Interviewer: How does a binder grip a site that mixes greasy side chains, charges and backbone groups needing hydrogen bonds? Our target is a thioesterase family protein from Pseudomonadota.

Target sequence: MLSTRRSLTVEFGHCDPSGIVFNPNYFQWLDFSVHALLAAAGLTLKGLVTERGMDGIPLVDMKAKFFAPSRWGDVLDLEVGFAKLHRSAFEIEHKVWNAGTLAMEAIETRVWTVFDHEAKRIKAKAIPDDIVALFTGEAKGD

Starting minibinder: VDYDDLTAEELYDRMNRRIFTPEYFFEDEDGDPLRLVVQVTAHRLDRDDGNYYPYGLVVRRAWLYRNDSDDPEELEVSDDPYALDLLVRRYAR

This is the structural model for those sequences.
Amino acid sequence: MLSTRRSLTVEFGHCDPSGIVFNPNYFQWLDFSVHALLAAAGLTLKGLVTERGMDGIPLVDMKAKFFAPSRWGDVLDLEVGFAKLHRSAFEIEHKVWNAGTLAMEAIETRVWTVFDHEAKRIKAKAIPDDIVALFTGEAKGD
Amino acid sequence: VDYDDLTAEELYDRMNRRIFTPEYFFEDEDGDPLRLVVQVTAHRLDRDDGNYYPYGLVVRRAWLYRNDSDDPEELEVSDDPYALDLLVRRYAR
């Protein structure tokens, strides 16, 4: 299935006074990685909303394991990829590497949603087949 | 849980109350295993303070497992917005 990598350097402002990464930054970085994964599929959230009738892909579950702290000046390699596709739900796997050592990993679950105009609320809906093909890497995105 | 079969109510509940249970794997000064397990609720931070995006993390409960024991110590927690990082820093080397 489709995956991508990006890197970042831990800046001073990411850290607590001891120089260890402040935990909310990891989760913000994972969220940015999801947008990078969509871009690797040739997609944006805005394009999905405006052109495909999607309402959103809200996060409904996350599991995270942290194995080593990251510190000011470290260069992190962030892997993100689709791990499992269900009907409306899908799982994204994250791995954050620090100089070849796994610093943390996570699995998040998101749901493809549309707005139900009769009920005036969002609901889950099956991921369109052409989007599934992009997520699996079987289709070529732009 | 079958995420394909969430009702609208369940979907909204999970979107609004994002409960995570991160696990942290450390060693004590003797090199013996420590596992910190924290139950957190994530919520969006107000951008008026400008500091953190998109999540605030509130610690609900925390447990410390020593030497791979099945009998953890439940830790005291606060509603301080930095509570998670204070716990992590206490046990990180």

Designer: Every structure and binding outcome here comes from computation rather than experiment. Each variant is compared with the template, the best design so far, and substitutions are always in the binder.

Interviewer: Asp4 hydrogen-bonds to the target's Arg87–Ala89 backbone, and Tyr82 touches target Phe22. Assume Asp4→Lys + Tyr82→Leu. Is binding predicted to drop?

Designer: Yes, it's predicted to drop. Leu82 keeps its contact, but Lys4 disengages, perhaps because a positive side chain suits that arginine-bearing loop poorly.

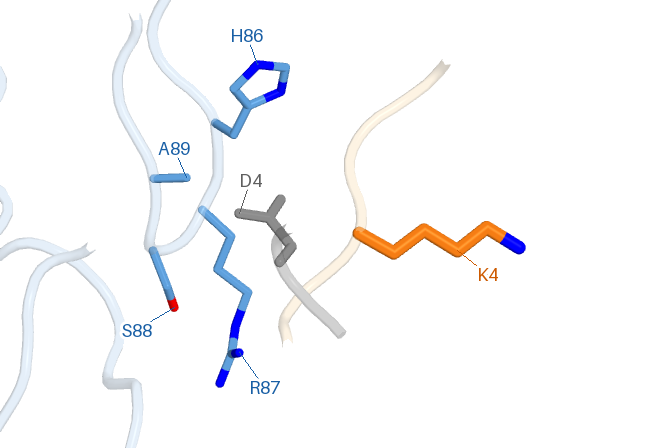
Asp4→Lys beside target Arg87 and Ser88, with the old side chain gray, the new orange and the target blue. Only one of the repeated predictions is pictured each time, with dashes for its possible hydrogen bonds; a bond that most other predictions lack is treated as absent in the text.

Interviewer: Arg18 and Val88 graze target Leu59 and Asn23, respectively. Where does Arg18→Asp + Val88→Phe land relative to the template?

Designer: Below it, as modelled. Phe88 reaches target Ile20 and Pro69, but Asp18 holds nothing, and binder Asp85 loses a hydrogen bond to target Asn23, which may outweigh the gain.

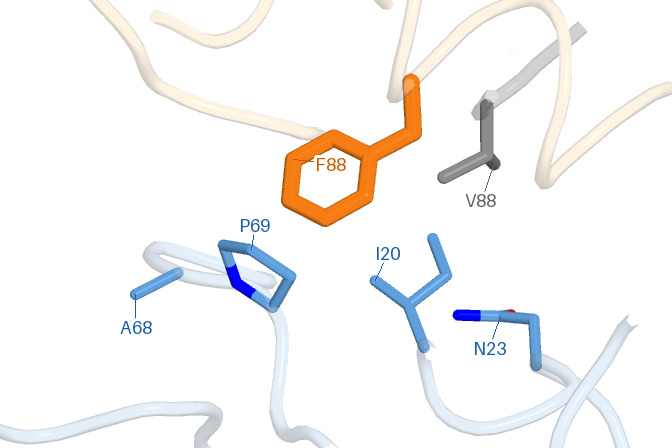
Val88→Phe near target Ile20, Asn23 and Pro69.

Interviewer: Asp5 pairs with target Arg87, Tyr24 hydrogen-bonds to target Asn23, and Phe25 lies against target Lys65 and Phe67. Does Asp5→Thr + Arg18→Glu + Tyr24→Phe + Phe25→Trp improve complementarity?

Designer: No, predicted binding worsens greatly. The salt bridge, the hydroxyl's hydrogen bond and the Lys65 contact all disappear, and any could contribute.

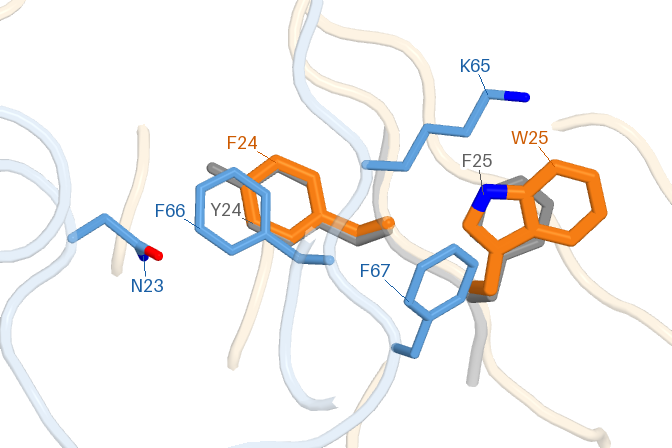
Phe25→Trp + Tyr24→Phe against target Asn23, Lys65 and Phe67.

Interviewer: Assume Asp4→Asn + Leu84→Thr, changing the loop aspartate and a second-helix contact with target Asn23. Is binding predicted to drop?

Designer: No, it's predicted to stay about level. Thr84 lets go, while Asn4 keeps a hydrogen bond to the target's Arg87 backbone, which may suffice.

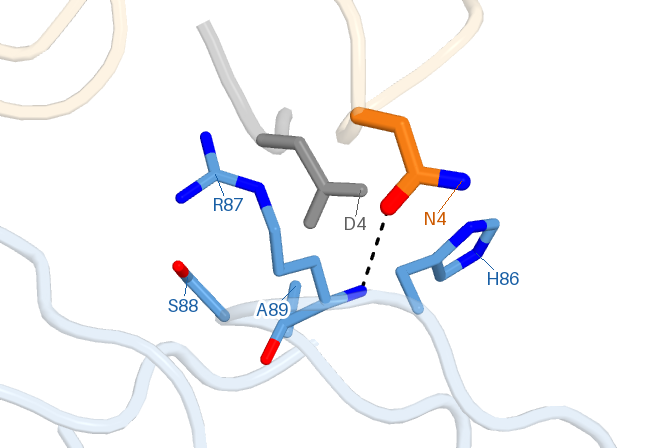
Asp4→Asn beside target His86 and Arg87.

Interviewer: In the first helix, Ala8 touches target Arg121, Glu9 is unengaged, and Leu11 meets target Ile122 and Lys123. Tyr55 skims target Pro24, Phe27 and Leu59. Where does Ala8→Pro + Glu9→Asp + Leu11→Ile + Tyr55→Phe land?

Designer: Above the template in predicted binding, and it takes over. Pro8 adds target Lys123, Asp9 forms a salt bridge with target Arg121, and Ile11 shifts to target Ala124. The helix probably sits better, though no substitution earns sole credit.

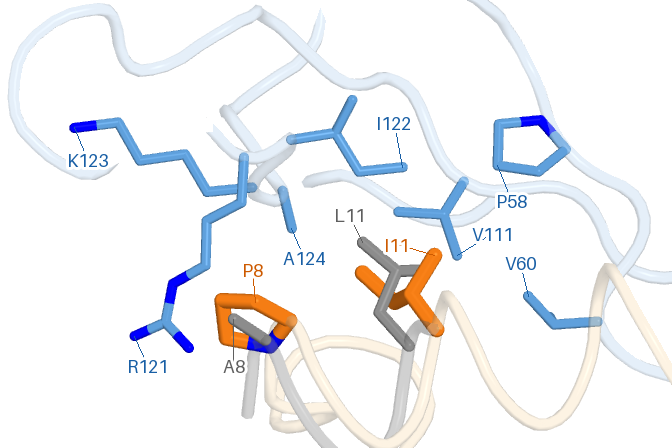
Leu11→Ile + Ala8→Pro along target Arg121 to Ala124.

Interviewer: Leu6 touches target Val60, Asp85 meets target Phe22 and Asn23, and Arg89 pairs with target Asp16. Does Leu6→Tyr + Phe25→Tyr + Asp85→His + Arg89→Phe improve the fit?

Designer: No, computed binding worsens. His85 hydrogen-bonds to target Asp16, but Arg89's salt bridge goes, and binder Tyr3 leaves target Asp61 and Thr109. Added packing by Tyr6 and Phe89 apparently cannot compensate.

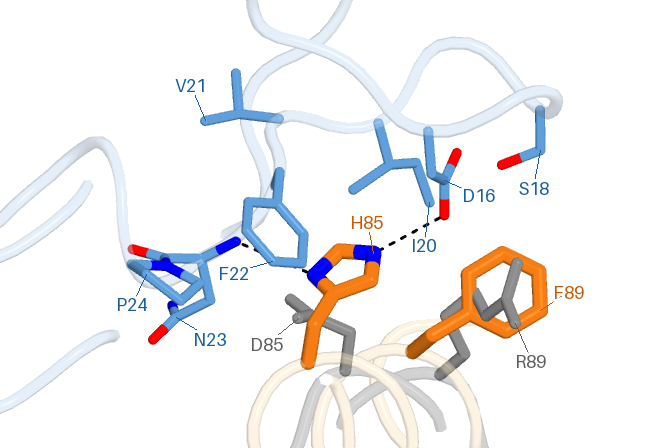
Asp85→His + Arg89→Phe near target Asp16, Ile20 and Phe22.

Interviewer: On the first strand, Phe20 touches target Phe27 and Met62, and Pro22 touches target Phe66. Assume Phe20→Trp + Pro22→Met + Leu84→Ser + Val88→Asn. Does predicted binding drop?

Designer: No, it's expected to hold roughly steady. Trp20 adds target Leu59 and Met22 adds target Phe27, while Ser84 leaves target Asn23. Gains and losses may cancel.

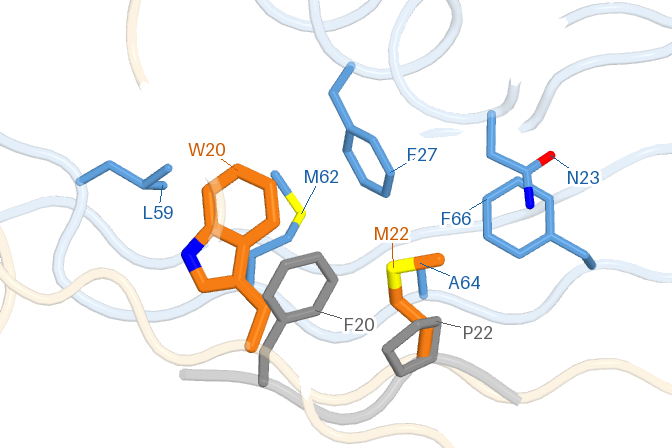
Phe20→Trp + Pro22→Met against target Phe27, Met62 and Phe66.

Interviewer: Phe25 spans target Lys65 and Phe67, while Arg93 brushes target Arg71. Where does Phe25→Asn + Arg93→Leu land?

Designer: Far below the template, by prediction. Asn25 keeps the backbone pairing but loses target Lys65, and Leu93 only grazes target Ile20. A small amide probably cannot replace the ring's broad surface.

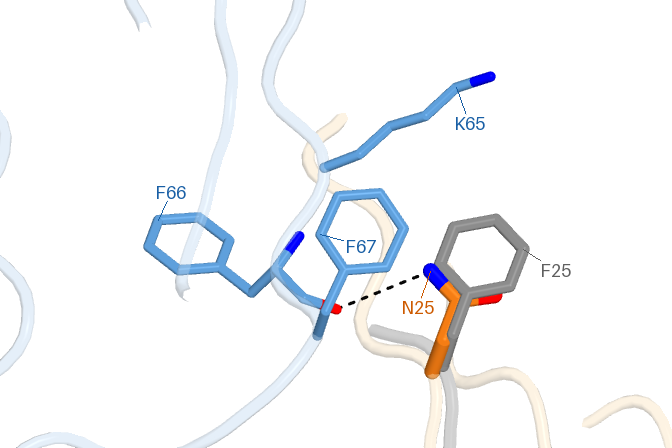
Phe25→Asn beside target Lys65, Phe66 and Phe67.

Interviewer: Glu23 pairs backbone to backbone with target Ala64 and Phe66. Does Phe20→Met + Glu23→Pro improve complementarity?

Designer: No, predicted binding worsens sharply, and no reliable arrangement emerges. Proline lacks an amide hydrogen, so it plausibly breaks the strand pairing, although losing Phe20's ring may also matter.

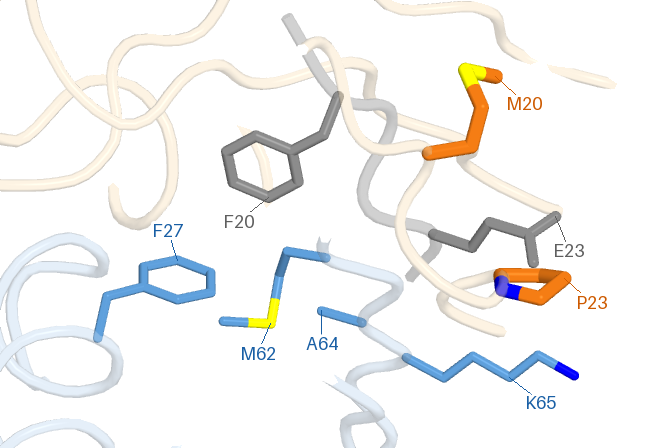
Glu23→Pro + Phe20→Met, laid onto the earlier pose, near target Phe27, Met62 and Ala64.

Interviewer: Pro22 rests on target Phe66, and Arg47 has no lasting contact. Assume Pro22→Leu + Arg47→Trp. Is binding predicted to drop?

Designer: No, it's predicted to rise, making this the template. Leu22 spans target Phe27 and Phe66, and binder Thr21 gains backbone hydrogen bonds to target Met62 and Ala64. Trp47 stays unengaged, so a more regular, better-packed strand is the likely reason, though leucine isn't tested alone.

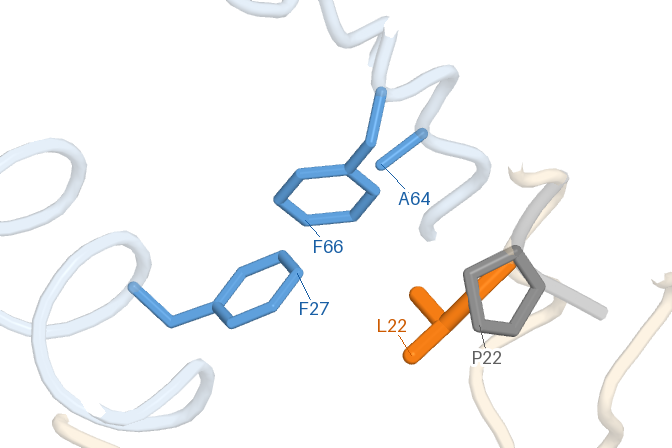
Pro22→Leu near target Phe27, Ala64 and Phe66.

Interviewer: Phe25 and Asp85 grip target Lys65 and Asn23, respectively, while Asn51 and Gly56 hold nothing. Where does Phe25→Leu + Asn51→Leu + Gly56→Ala + Asp85→Ser land?

Designer: Lower in predicted binding. Leu25 loses target Lys65 and Ser85 loses the hydrogen bonds to target Asn23. Both may be too short.

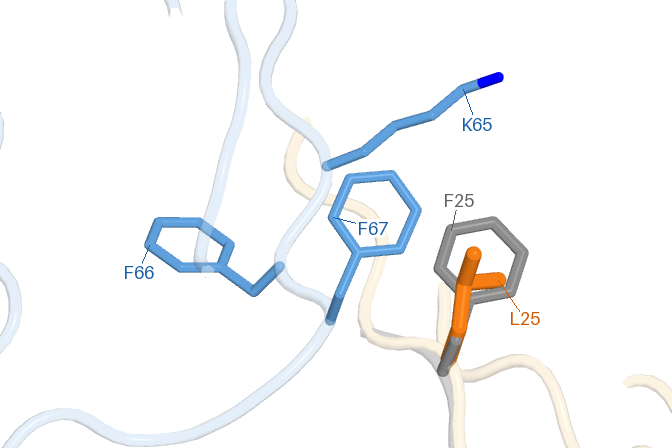
Phe25→Leu beside target Lys65 and Phe67.

Interviewer: Pro8 and Asp9 engage target Arg121, Tyr53 is free, and Phe55 grazes target Pro24. Does Pro8→Ala + Asp9→Glu + Tyr53→Pro + Phe55→Tyr improve the fit?

Designer: No, modelled binding is essentially unchanged. The salt bridge goes, perhaps offset by Tyr55 settling against target Phe27 and Gln28.

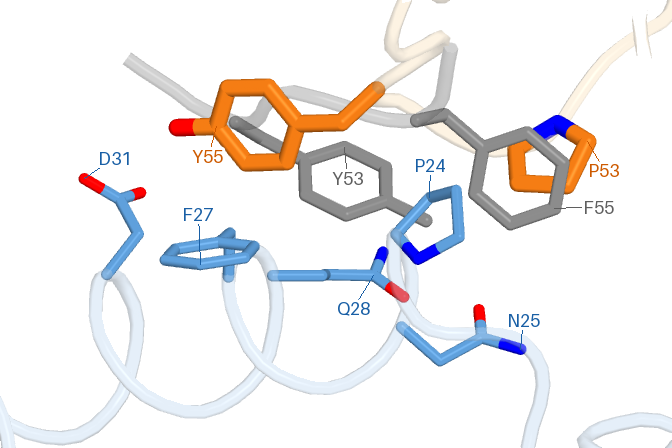
Phe55→Tyr + Tyr53→Pro near target Asn25, Phe27 and Gln28.

Interviewer: Assume Phe25→Tyr + Asp32→Asn, changing the ring on target Lys65 and an unengaged strand residue. Is binding predicted to drop?

Designer: No, it's predicted to stay about level. Tyr25 retains both target Lys65 and Phe67, unlike tryptophan, asparagine or leucine, suggesting that a single aromatic ring fits here.

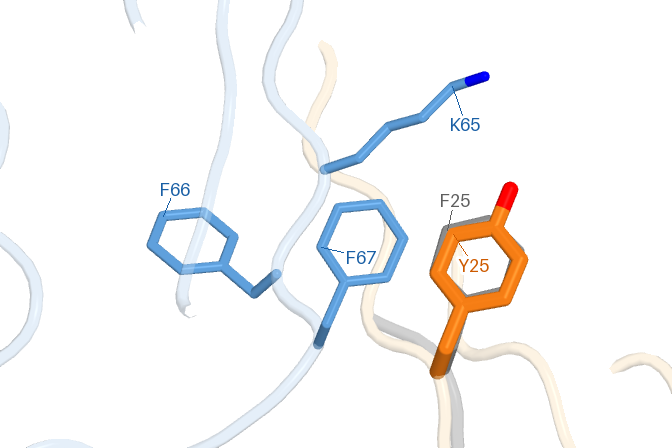
Phe25→Tyr against target Lys65 and Phe67.

Interviewer: Tyr3 hydrogen-bonds to target Asp61, and Tyr12 to the target's Ile122 backbone. Where does Tyr3→Pro + Tyr12→Arg + Phe20→Ser + Tyr53→Pro land?

Designer: Below the template, as computed. Pro3 shifts toward target His86 and Ala89, Arg12 disengages, and Ser20 keeps only target Met62. Lost aromatic packing and hydrogen bonds probably share the blame.

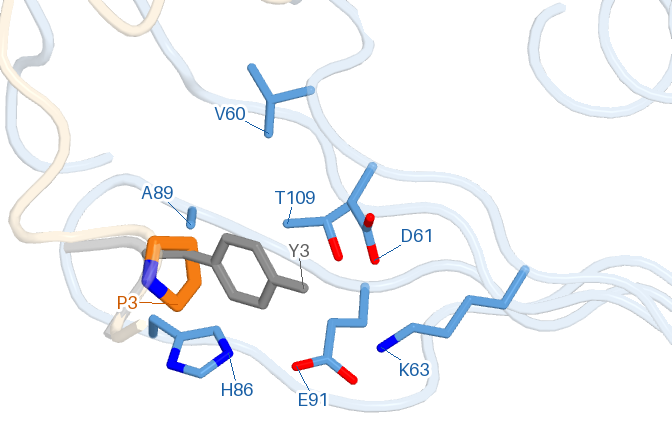
Tyr3→Pro among target Asp61, His86 and Thr109.

Interviewer: Gly50, Asn51, Tyr53 and Gly56 lack steady partners on the target. Does Gly50→Pro + Asn51→Gly + Tyr53→Pro + Gly56→Ala improve complementarity?

Designer: No, predicted binding hardly changes. Pro53 meets target Pro24 and Asn25, but this loop seems peripheral.

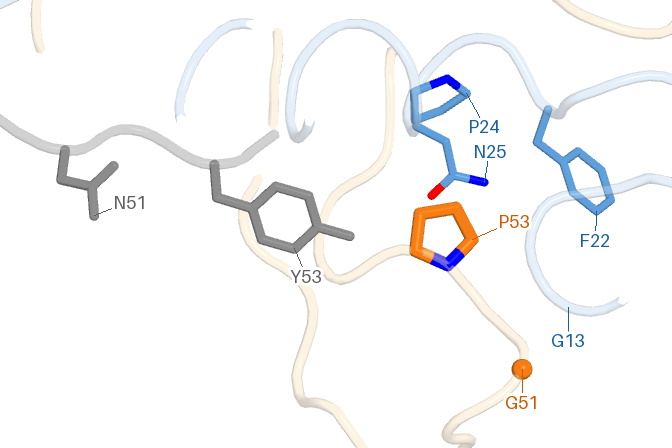
Tyr53→Pro + Asn51→Gly near target Gly13, Pro24 and Asn25, with the old binder laid onto the new pose.

Interviewer: Pro8 and Ile11 touch target Lys123 and Ala124, respectively, and Asp85 hydrogen-bonds to target Asn23. Assume Pro8→Ala + Ile11→Leu + Asp85→Asn + Val88→Ile. Does predicted binding drop?

Designer: Yes, it's predicted to drop. Leu11 trades target Ala124 for Ile122 and Lys123, while Asn85 loses the bond to target Asn23's side chain but gains others to target Asp16 and Val21. These exchanges don't clearly explain the decline.

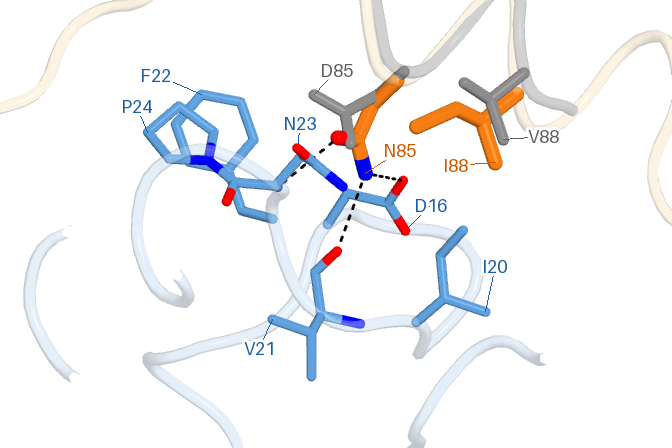
Asp85→Asn + Val88→Ile near target Asp16, Val21 and Asn23.

Interviewer: Tyr3 covers target Val60, Asp61 and Thr109, and Ile19 skims target Met62. Where does Tyr3→Pro + Ile19→Pro land?

Designer: Far lower in predicted binding. Pro3 again gives up target Val60 and Asp61. Pro19 makes no steady contact and may distort the first strand.

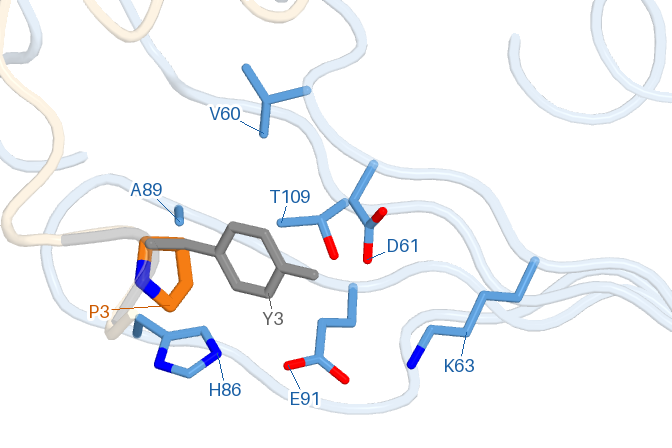
Tyr3→Pro near target Val60, Asp61 and Ala89.

Interviewer: Met15 touches target Pro58, Leu22 sits on target Phe27 and Phe66, and Glu23 pairs with the target strand. Does Met15→Ile + Leu22→Arg + Glu23→Gln + Tyr53→Asp improve the fit?

Designer: No, predicted binding is much worse, and the binder cannot be placed confidently. Forcing arginine's charge against the phenylalanines is a plausible cause, though it isn't isolated.

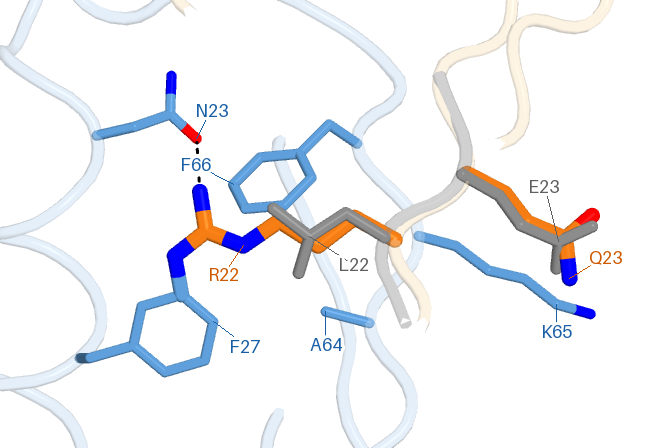
Leu22→Arg + Glu23→Gln near target Phe27, Lys65 and Phe66.

Interviewer: Which design comes out best?

Designer: The one carrying Ala8→Pro + Glu9→Asp + Leu11→Ile + Tyr55→Phe and Pro22→Leu + Arg47→Trp. Its predicted binding is far better than the start's, with a confidently modelled interface.

Final sequence: VDYDDLTPDEIYDRMNRRIFTLEYFFEDEDGDPLRLVVQVTAHRLDWDDGNYYPFGLVVRRAWLYRNDSDDPEELEVSDDPYALDLLVRRYAR

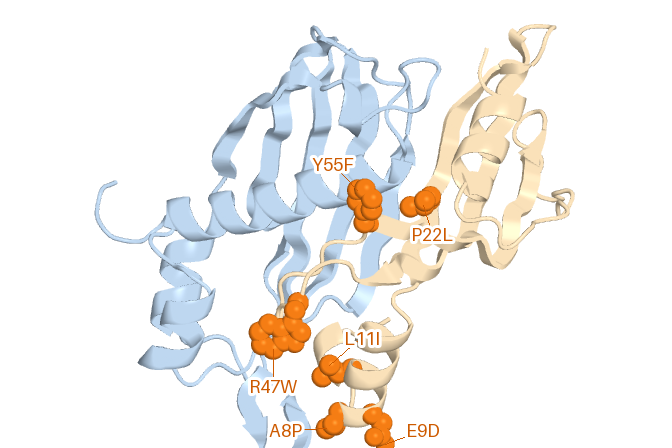
The final complex, with the target pale blue, the binder pale orange and the changed side chains as orange spheres.

Interviewer: What does this target want from a binder?

Designer: The predictions favor a strand, binder residues 21 to 25, paired with the target's Met62–Phe66 backbone. It carries a large aromatic at 20, a nonpolar side chain such as leucine at 22, tyrosine at 24, and phenylalanine or tyrosine at 25.

On one flank, they favor binder Tyr3 and Tyr12 for packing and hydrogen bonds, aspartate or asparagine at 4, and a helix seated along target Arg121–Ala124. On the other, they favor binder Asp85 facing target Asn23, and binder Arg89 facing target Asp16.

They disfavor proline at binder positions 3, 19 or 23, positive charge at 4 or 22, and smaller side chains at 25. Because substitutions come in groups, each preference remains an inference.